Designing a nanobody against a PDZ domain-containing protein

An exposed strand edge asks a binder to do several things at once: pair with its backbone, cover the greasy side chains beside it and accommodate the surrounding charges. This site on a PDZ domain-containing protein from Polyangiaceae posed that problem. All structures and binding outcomes here were computed, and none was tested by experiment.

Target sequence: MSDVGSARRAKDELKAKISGEPWCVGIGVEREDGVGFIVRVSIRSGGADAARAVIPARIGGVLIKVIENDP

Starting nanobody: EVQLVESGGGVVQPGGSLRLSCAASGFTLSDYTTYWYRQAAGIERELIAYITSGGSTVYVDSVKGRFTISRDNSENTMYLQMNSLRAEDTGLYYCARRKRVIDVGGGFDTFEYHWGQGTLVTVSS

This is the structural model for those sequences.
Amino acid sequence: MSDVGSARRAKDELKAKISGEPWCVGIGVEREDGVGFIVRVSIRSGGADAARAVIPARIGGVLIKVIENDP
Amino acid sequence: EVQLVESGGGVVQPGGSLRLSCAASGFTLSDYTTYWYRQAAGIERELIAYITSGGSTVYVDSVKGRFTISRDNSENTMYLQMNSLRAEDTGLYYCARRKRVIDVGGGFDTFEYHWGQGTLVTVSS
């Protein structure tokens, strides 16, 4: 399972790639039951296709979860 | 902390009416699409209706014309008015907010839900 240190490094790498994108609301580390520490990306409504184009499923073995609220 | 609390369930005869409430805390209802689901014994929860942040309402065919969603933004509460109730409407009724989980690995998107505890509706003679 991914530890918090690995998740923070994955978050920092992803932030460098996407934090300037207009669809990116936020990037954080969280613990997910049964998985360990992951990186969560919050995106604006309508940003899913752009996010799919650039966000990998994992960085350094750490799961990247992409969340869009359903307005 | 996001919470949803359903109330207003009870026992009613066929043809009767009930109004369910969904009191929300930890978020503003009118900023999100919010959903009504129901679950009969032994089957999966089924979507029955939703109201979007903009106030548009959608109903599945089996309840259309009989059920009406409304909300009171000052009370942060969503309602389900159920008219012309039938035995097949019996079940545990849930309100929900959900988040879309975008699949970046080539699969299908899924959803994460915030559920209430449910309120029981029994339609029987």

Numbering is sequential along each chain and follows no antibody scheme. The starting binder relied on CDR3, its third binding loop, where Arg100 and Ile102 made backbone hydrogen bonds with target Glu68 and Val66. Binder Asp109 and Glu112 formed salt bridges with target Arg52 and Lys65. Each candidate carried mutations in the binder and was compared with the parent sequence, the best design up to that point.

Asp31Glu, in CDR1, was predicted to be neutral for binding. Both acids only grazed target Pro71, so the extra methylene found nothing new to hold. Asp31 stayed.

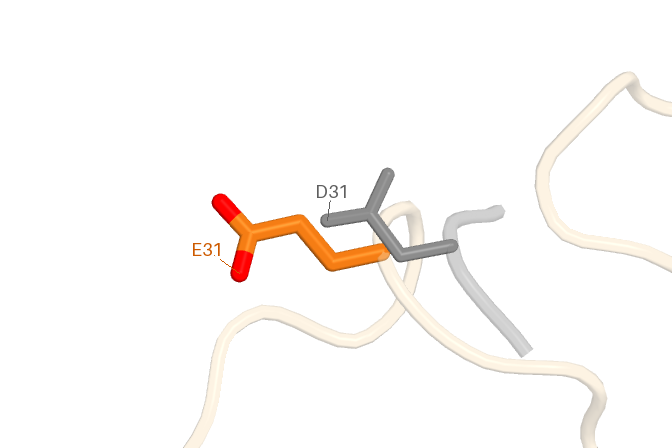
Asp31Glu, with the old side chain gray and the new one orange; target residues, blue in close-ups, are too distant to appear here. Here and below, any dashes link polar atoms that lie close in one sampled model; the text counts only contacts that most of the models share.

Against the parent sequence, the candidate with Lys99Pro and Asp103Phe in CDR3 lost heavily on predicted affinity. Lys99 had rested against target Ile67 and Asp103 had brushed target Arg52, but the variant could not be placed reliably. Proline may have distorted the loop, though the two effects could not be separated.

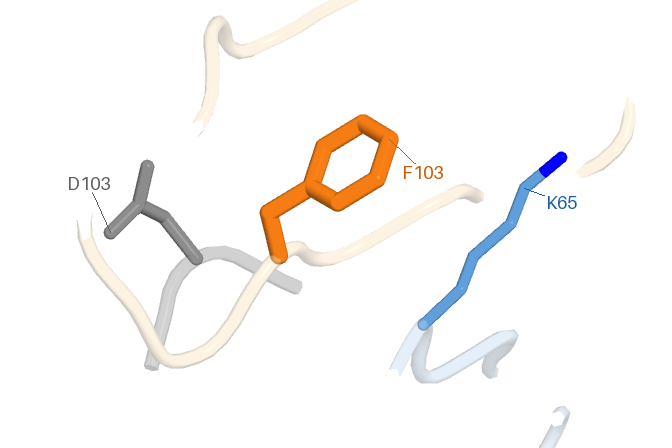
Asp103Phe, shown with target Lys65.

A candidate combining Val101Ile and Asp109Trp in CDR3 was predicted to associate far less readily, and it had no dependable bound structure. Val101 had touched target Ile67, and tryptophan could not reproduce the salt bridge from Asp109 to target Arg52. Either lost charge pairing or added bulk could have been responsible.

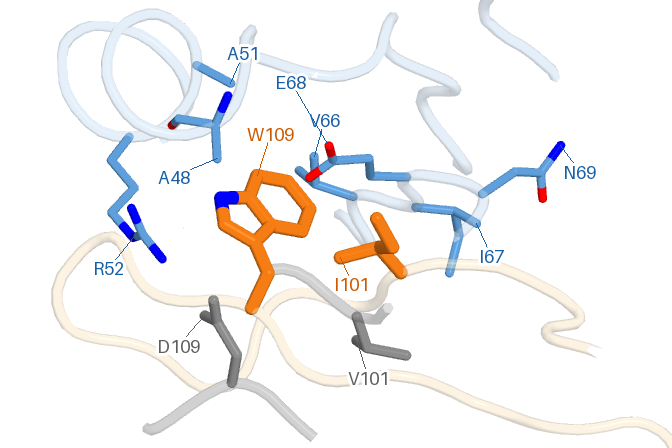
Val101Ile and Asp109Trp laid onto the parent pose, with target residues including Arg52 and Ile67.

With Tyr35Phe in CDR1, the binder was expected to bind far less tightly. The mutation removed only a hydroxyl from a residue at the fringe of target Asp70, yet no convincing complex emerged. That faint contact did not explain so large a loss.

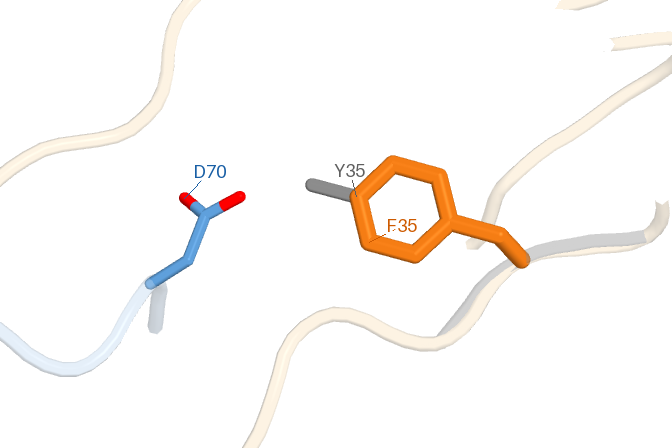
Tyr35Phe laid onto the parent pose beside target Asp70.

Ile102Pro, in CDR3, was computed to be strongly unfavorable for binding. Isoleucine had nestled among target Ala48, Arg52, Val66 and Glu68 while pairing with the Val66 backbone. Proline lacks an amide hydrogen and restricts the chain, so it plausibly spoiled both packing and pairing. The variant's placement was uncertain.

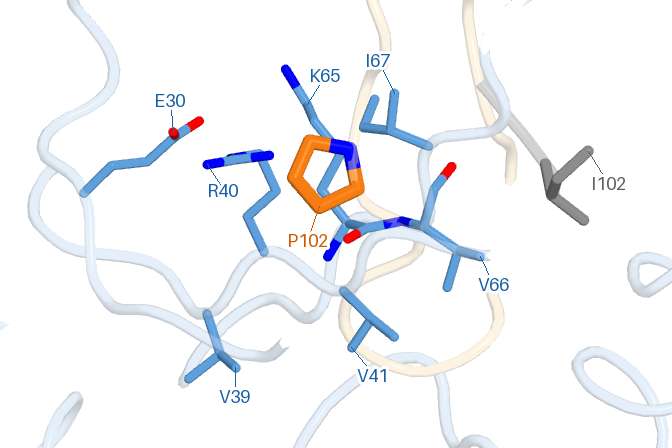
Ile102Pro laid onto the parent pose, with target residues including Lys65, Val66 and Ile67.

The CDR3 candidate Val101Met roughly tied with the parent sequence on predicted affinity and was not kept. Valine had lain against target Ile67, whereas methionine met target Lys15 and Gly26 in a different binding pose. The tie therefore said little about whether methionine suited the original site.

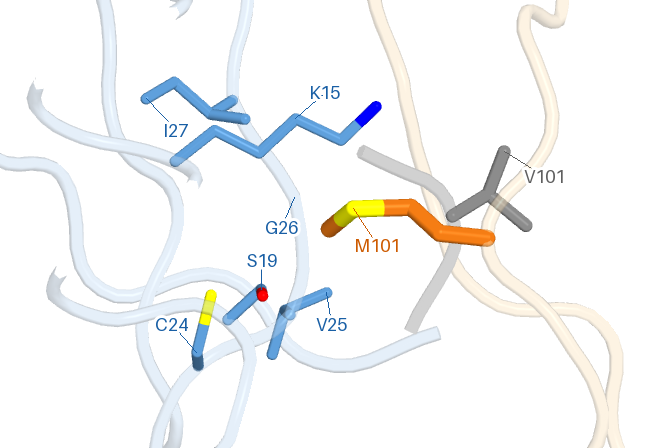
Val101Met, with the old binder laid onto the new pose near target Lys15 and Gly26.

The Ile102Phe candidate was predicted to associate much less readily, with no trustworthy pose. Phenylalanine preserved hydrophobicity and the backbone amide, but put a broad ring where isoleucine had fitted between the target's helix and strand. Together with the proline result, this suggested that shape mattered here.

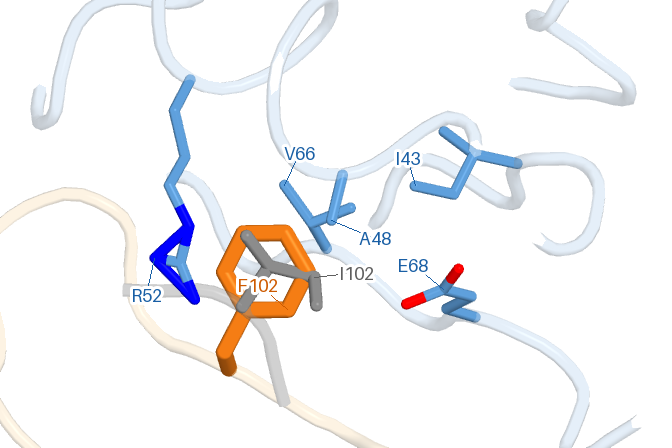
Ile102Phe among target Ile43, Ala48, Arg52, Val66 and Glu68.

With Ser53Arg in CDR2 and Asp109Glu in CDR3, the binder was expected to bind less tightly. Arginine leaned on target Pro71, which serine had hardly reached. Binder Tyr32 also gained contact with target Asp70, and binder Glu112 paired with target Arg40. Glu109, however, lost the bridge to target Arg52 despite keeping its charge, which may have outweighed those gains.

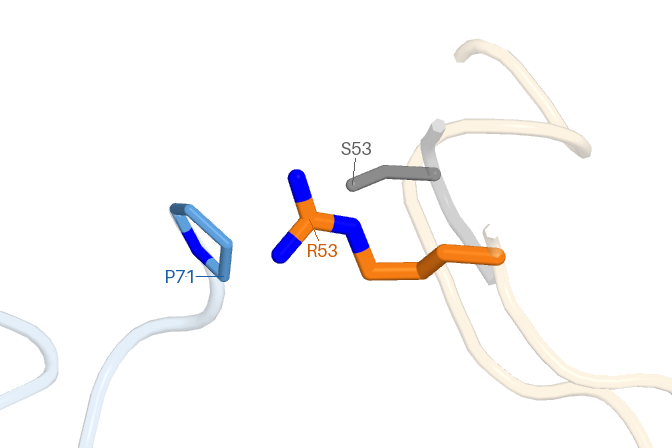
Ser53Arg beside target Pro71.

Val104Asp with Thr110Asp, both in CDR3, was predicted to be highly unfavorable and left the pose unresolved. Val104 had covered target Ile55 and Ala57, while Thr110 had no lasting partner. Burying a carboxylate against nonpolar groups is costly, making position 104 the likelier cause, though it was not isolated.

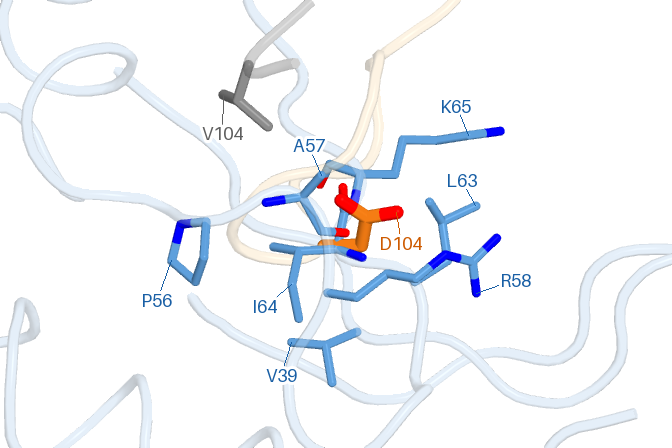
Val104Asp laid onto the parent pose, with target residues including Pro56, Ala57 and Arg58.

Against the parent sequence, still the starting design, Lys99Ala won on predicted affinity and was carried forward. Alanine kept the contact with target Ile67, while binder Asp31 gained a salt bridge to target Arg40 and a backbone hydrogen bond to target Ser42. Removing a long, positive side chain from CDR3 may have let CDR1 settle closer.

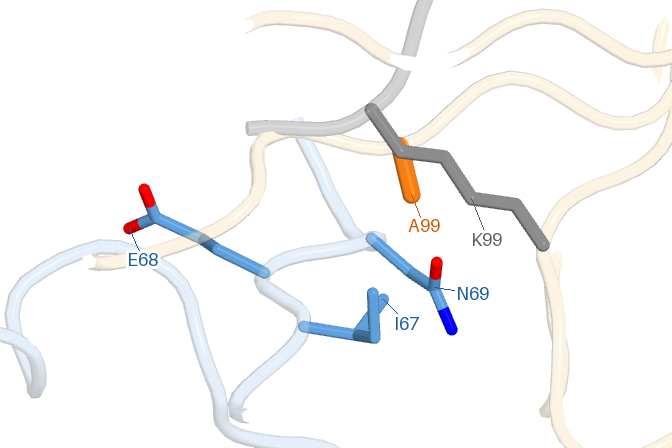
Lys99Ala beside target Ile67, Glu68 and Asn69.

The candidate carrying Ala99Ile and Val104Phe was predicted to associate less readily than this new parent sequence. Ile99 still met target Ile67, and Phe104 kept target Ile55 while exchanging Ala57 for Arg52 and Val66. In CDR1, Asp31 lost its bond to target Ser42 and Tyr32 left target Arg40. Either larger side chain might have shifted the binder.

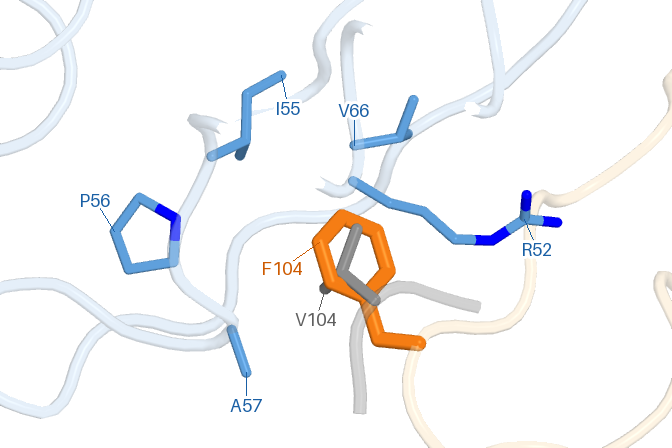
Val104Phe with target Arg52, Ile55, Pro56, Ala57 and Val66.

With Thr52Ser in CDR2, the binder was expected to bind about as tightly. Threonine had only skimmed target Asp70, and serine made no consistent contact, so little seemed to be at stake. Threonine was retained.

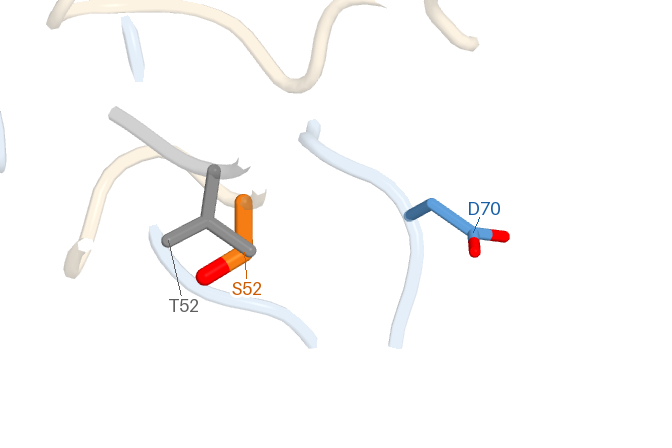
Thr52Ser near target Asp70.

Glu112Arg, in CDR3, was computed to be very unfavorable for binding and gave no reliable complex. Glutamate had paired with target Lys65 while lying near target Glu32. Reversing the charge could have relieved the repulsion between acids, but breaking the bridge and facing lysine with another positive group apparently cost more.

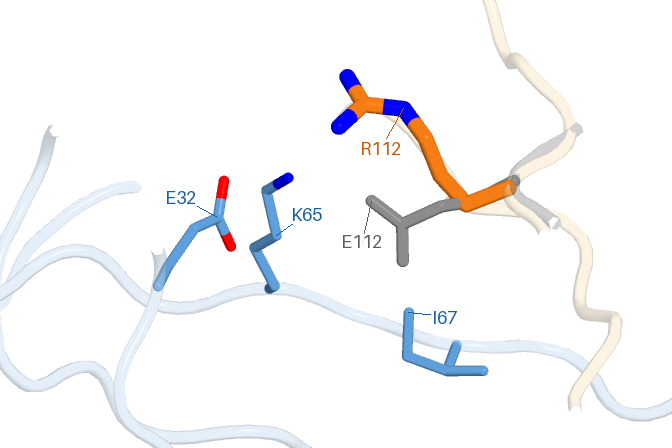
Glu112Arg with target Glu32, Lys65 and Ile67.

The candidate with Phe108His and Tyr113Asp in CDR3 won on predicted affinity and became the parent sequence. Neither position held a steady contact with the target before or after. Both became more polar, but the contacts did not explain the gain, and neither mutation could be credited alone.

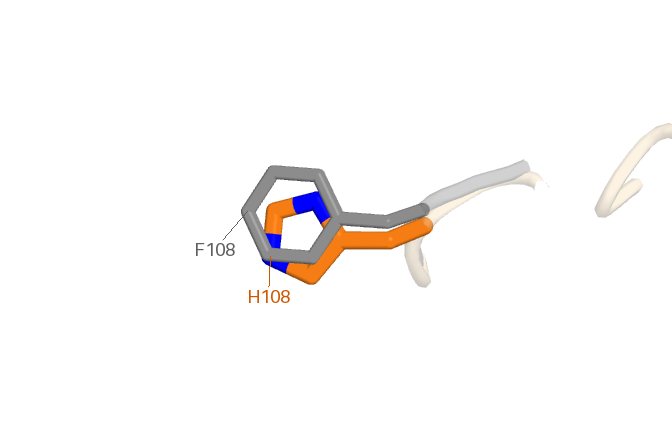
Phe108His, with no target residue close enough to be drawn.

The CDR1 candidate Tyr32Leu was predicted to associate far more readily and became the parent sequence in turn. Tyrosine had hydrogen-bonded to target Glu30 and pressed against Glu30, Arg40 and Ile67; leucine kept only Arg40. Binder Asp31 now reached target Gly26, although binder Arg97 came near the similarly charged target Arg40. The smaller side chain perhaps seated the loop better, even at the price of a hydrogen bond.

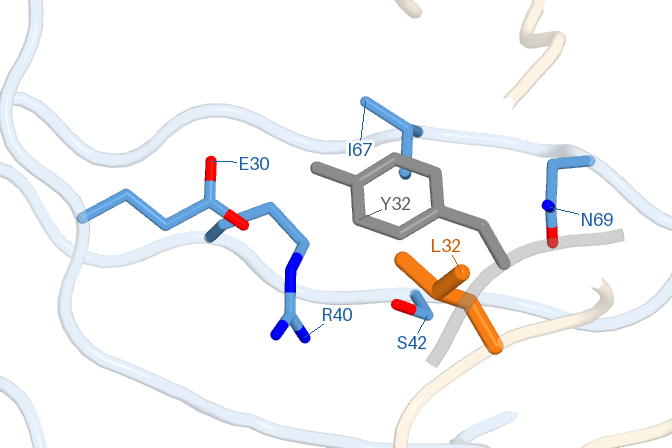
Tyr32Leu with target Glu30, Arg40, Ser42, Ile67 and Asn69.

With Val104Glu, the binder was expected to bind far less tightly, and no clear pose was found. In this parent sequence, valine lay against target Arg52 and Ala57. An acid might seem a natural partner for arginine, but this result, like the earlier pair containing aspartate, suggested that the position needed nonpolar packing.

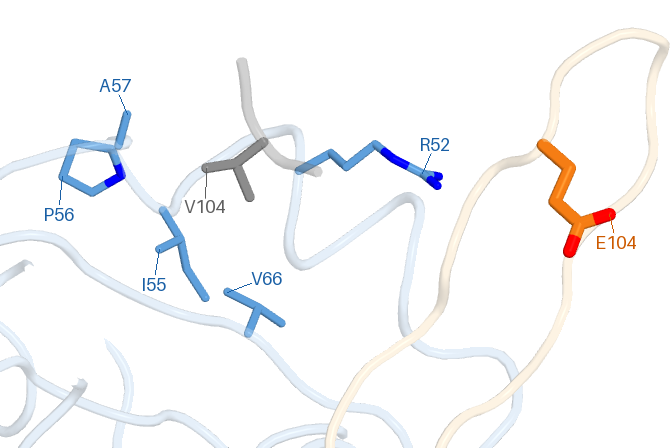
Val104Glu laid onto the parent pose, with target residues including Arg52, Ile55 and Ala57.

Phe27Tyr, in CDR1, was predicted to be neutral for binding and was not adopted. Either ring rested on target Glu30, and the added hydroxyl made no new bond to the target. Binder Leu32 picked up contact with target Ile67 without evident benefit.

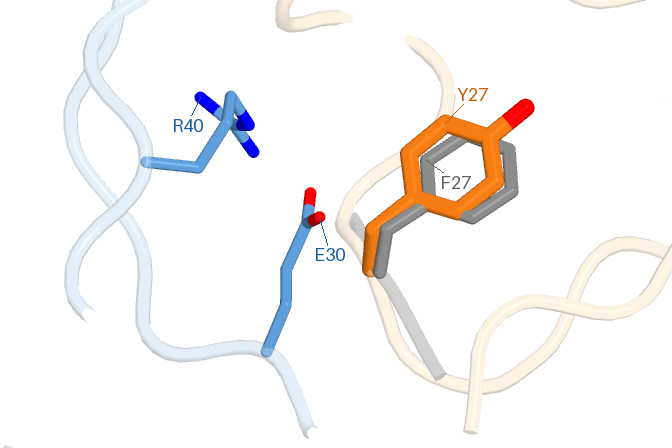
Phe27Tyr near target Glu30 and Arg40.

Against the parent sequence, Asp103Phe alone lost on predicted affinity. Aspartate had made a backbone hydrogen bond to target Arg52. Phenylalanine instead spread over target Ala51, Arg52, Ile55 and Val66 and paired with the Val66 backbone. Its CDR3 neighbors rearranged: Ile102 traded packing against target Arg52 for a backbone hydrogen bond, and Val104 replaced Val101 against target Lys65. The ring seemed to gain its contacts at the expense of the loop's existing fit.

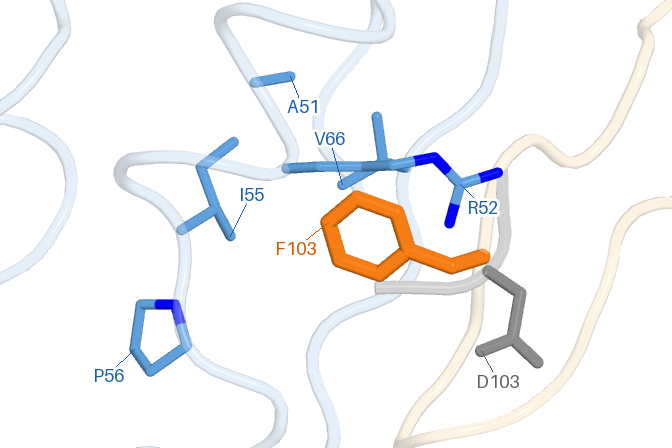
Asp103Phe with target Ala51, Arg52, Ile55, Pro56 and Val66.

The candidate with Ala99Ile alone was predicted to associate far less readily. Both residues touched target Ile67 and Asn69, but binder Leu32 now met them too. Binder Asp31 lost target Gly26, and binder Arg97 drew away from target Arg40. As with lysine, bulk at position 99 may have disturbed the seating of CDR1.

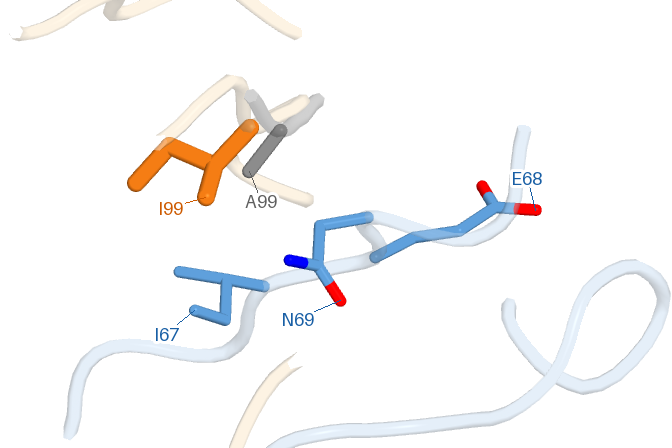
Ala99Ile beside target Ile67, Glu68 and Asn69.

The best design overall carried Tyr32Leu, Lys99Ala, Phe108His and Tyr113Asp. It was predicted to bind far better than the starting nanobody, and its interface was modeled with confidence.

Final sequence: EVQLVESGGGVVQPGGSLRLSCAASGFTLSDLTTYWYRQAAGIERELIAYITSGGSTVYVDSVKGRFTISRDNSENTMYLQMNSLRAEDTGLYYCARRARVIDVGGGHDTFEDHWGQGTLVTVSS

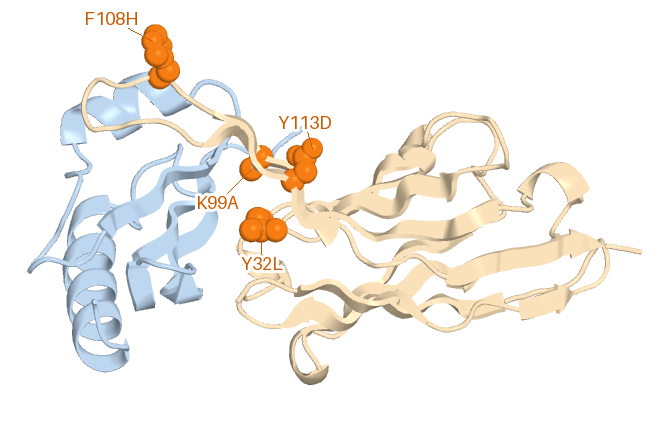
The final complex, with the target pale blue, the binder pale orange and side chains that differ from the start as orange spheres.

For this target, the predictions favored a CDR3 that paired with the target's Val66 and Glu68 backbone through binder Ile102 and Arg100. They preferred isoleucine at binder position 102, a compact nonpolar residue at 104 and a small one at 99, with Asp109 and Glu112 answering target Arg52 and Lys65. The polar pair His108 and Asp113 was also favored, for reasons that remained unclear.

In CDR1, the favored arrangement set Asp31 and Leu32 against target Arg40. It also kept Tyr35, which hydrogen-bonded to the backbone of target Asn69 in the final model, a possible reason its hydroxyl mattered. The predictions argued against proline or phenylalanine at binder position 102, phenylalanine at 103, bulk at 99, an acid at 104 and a positive charge at 112. Side chains that appeared to let both loops settle together fared better than those that merely touched more of the target.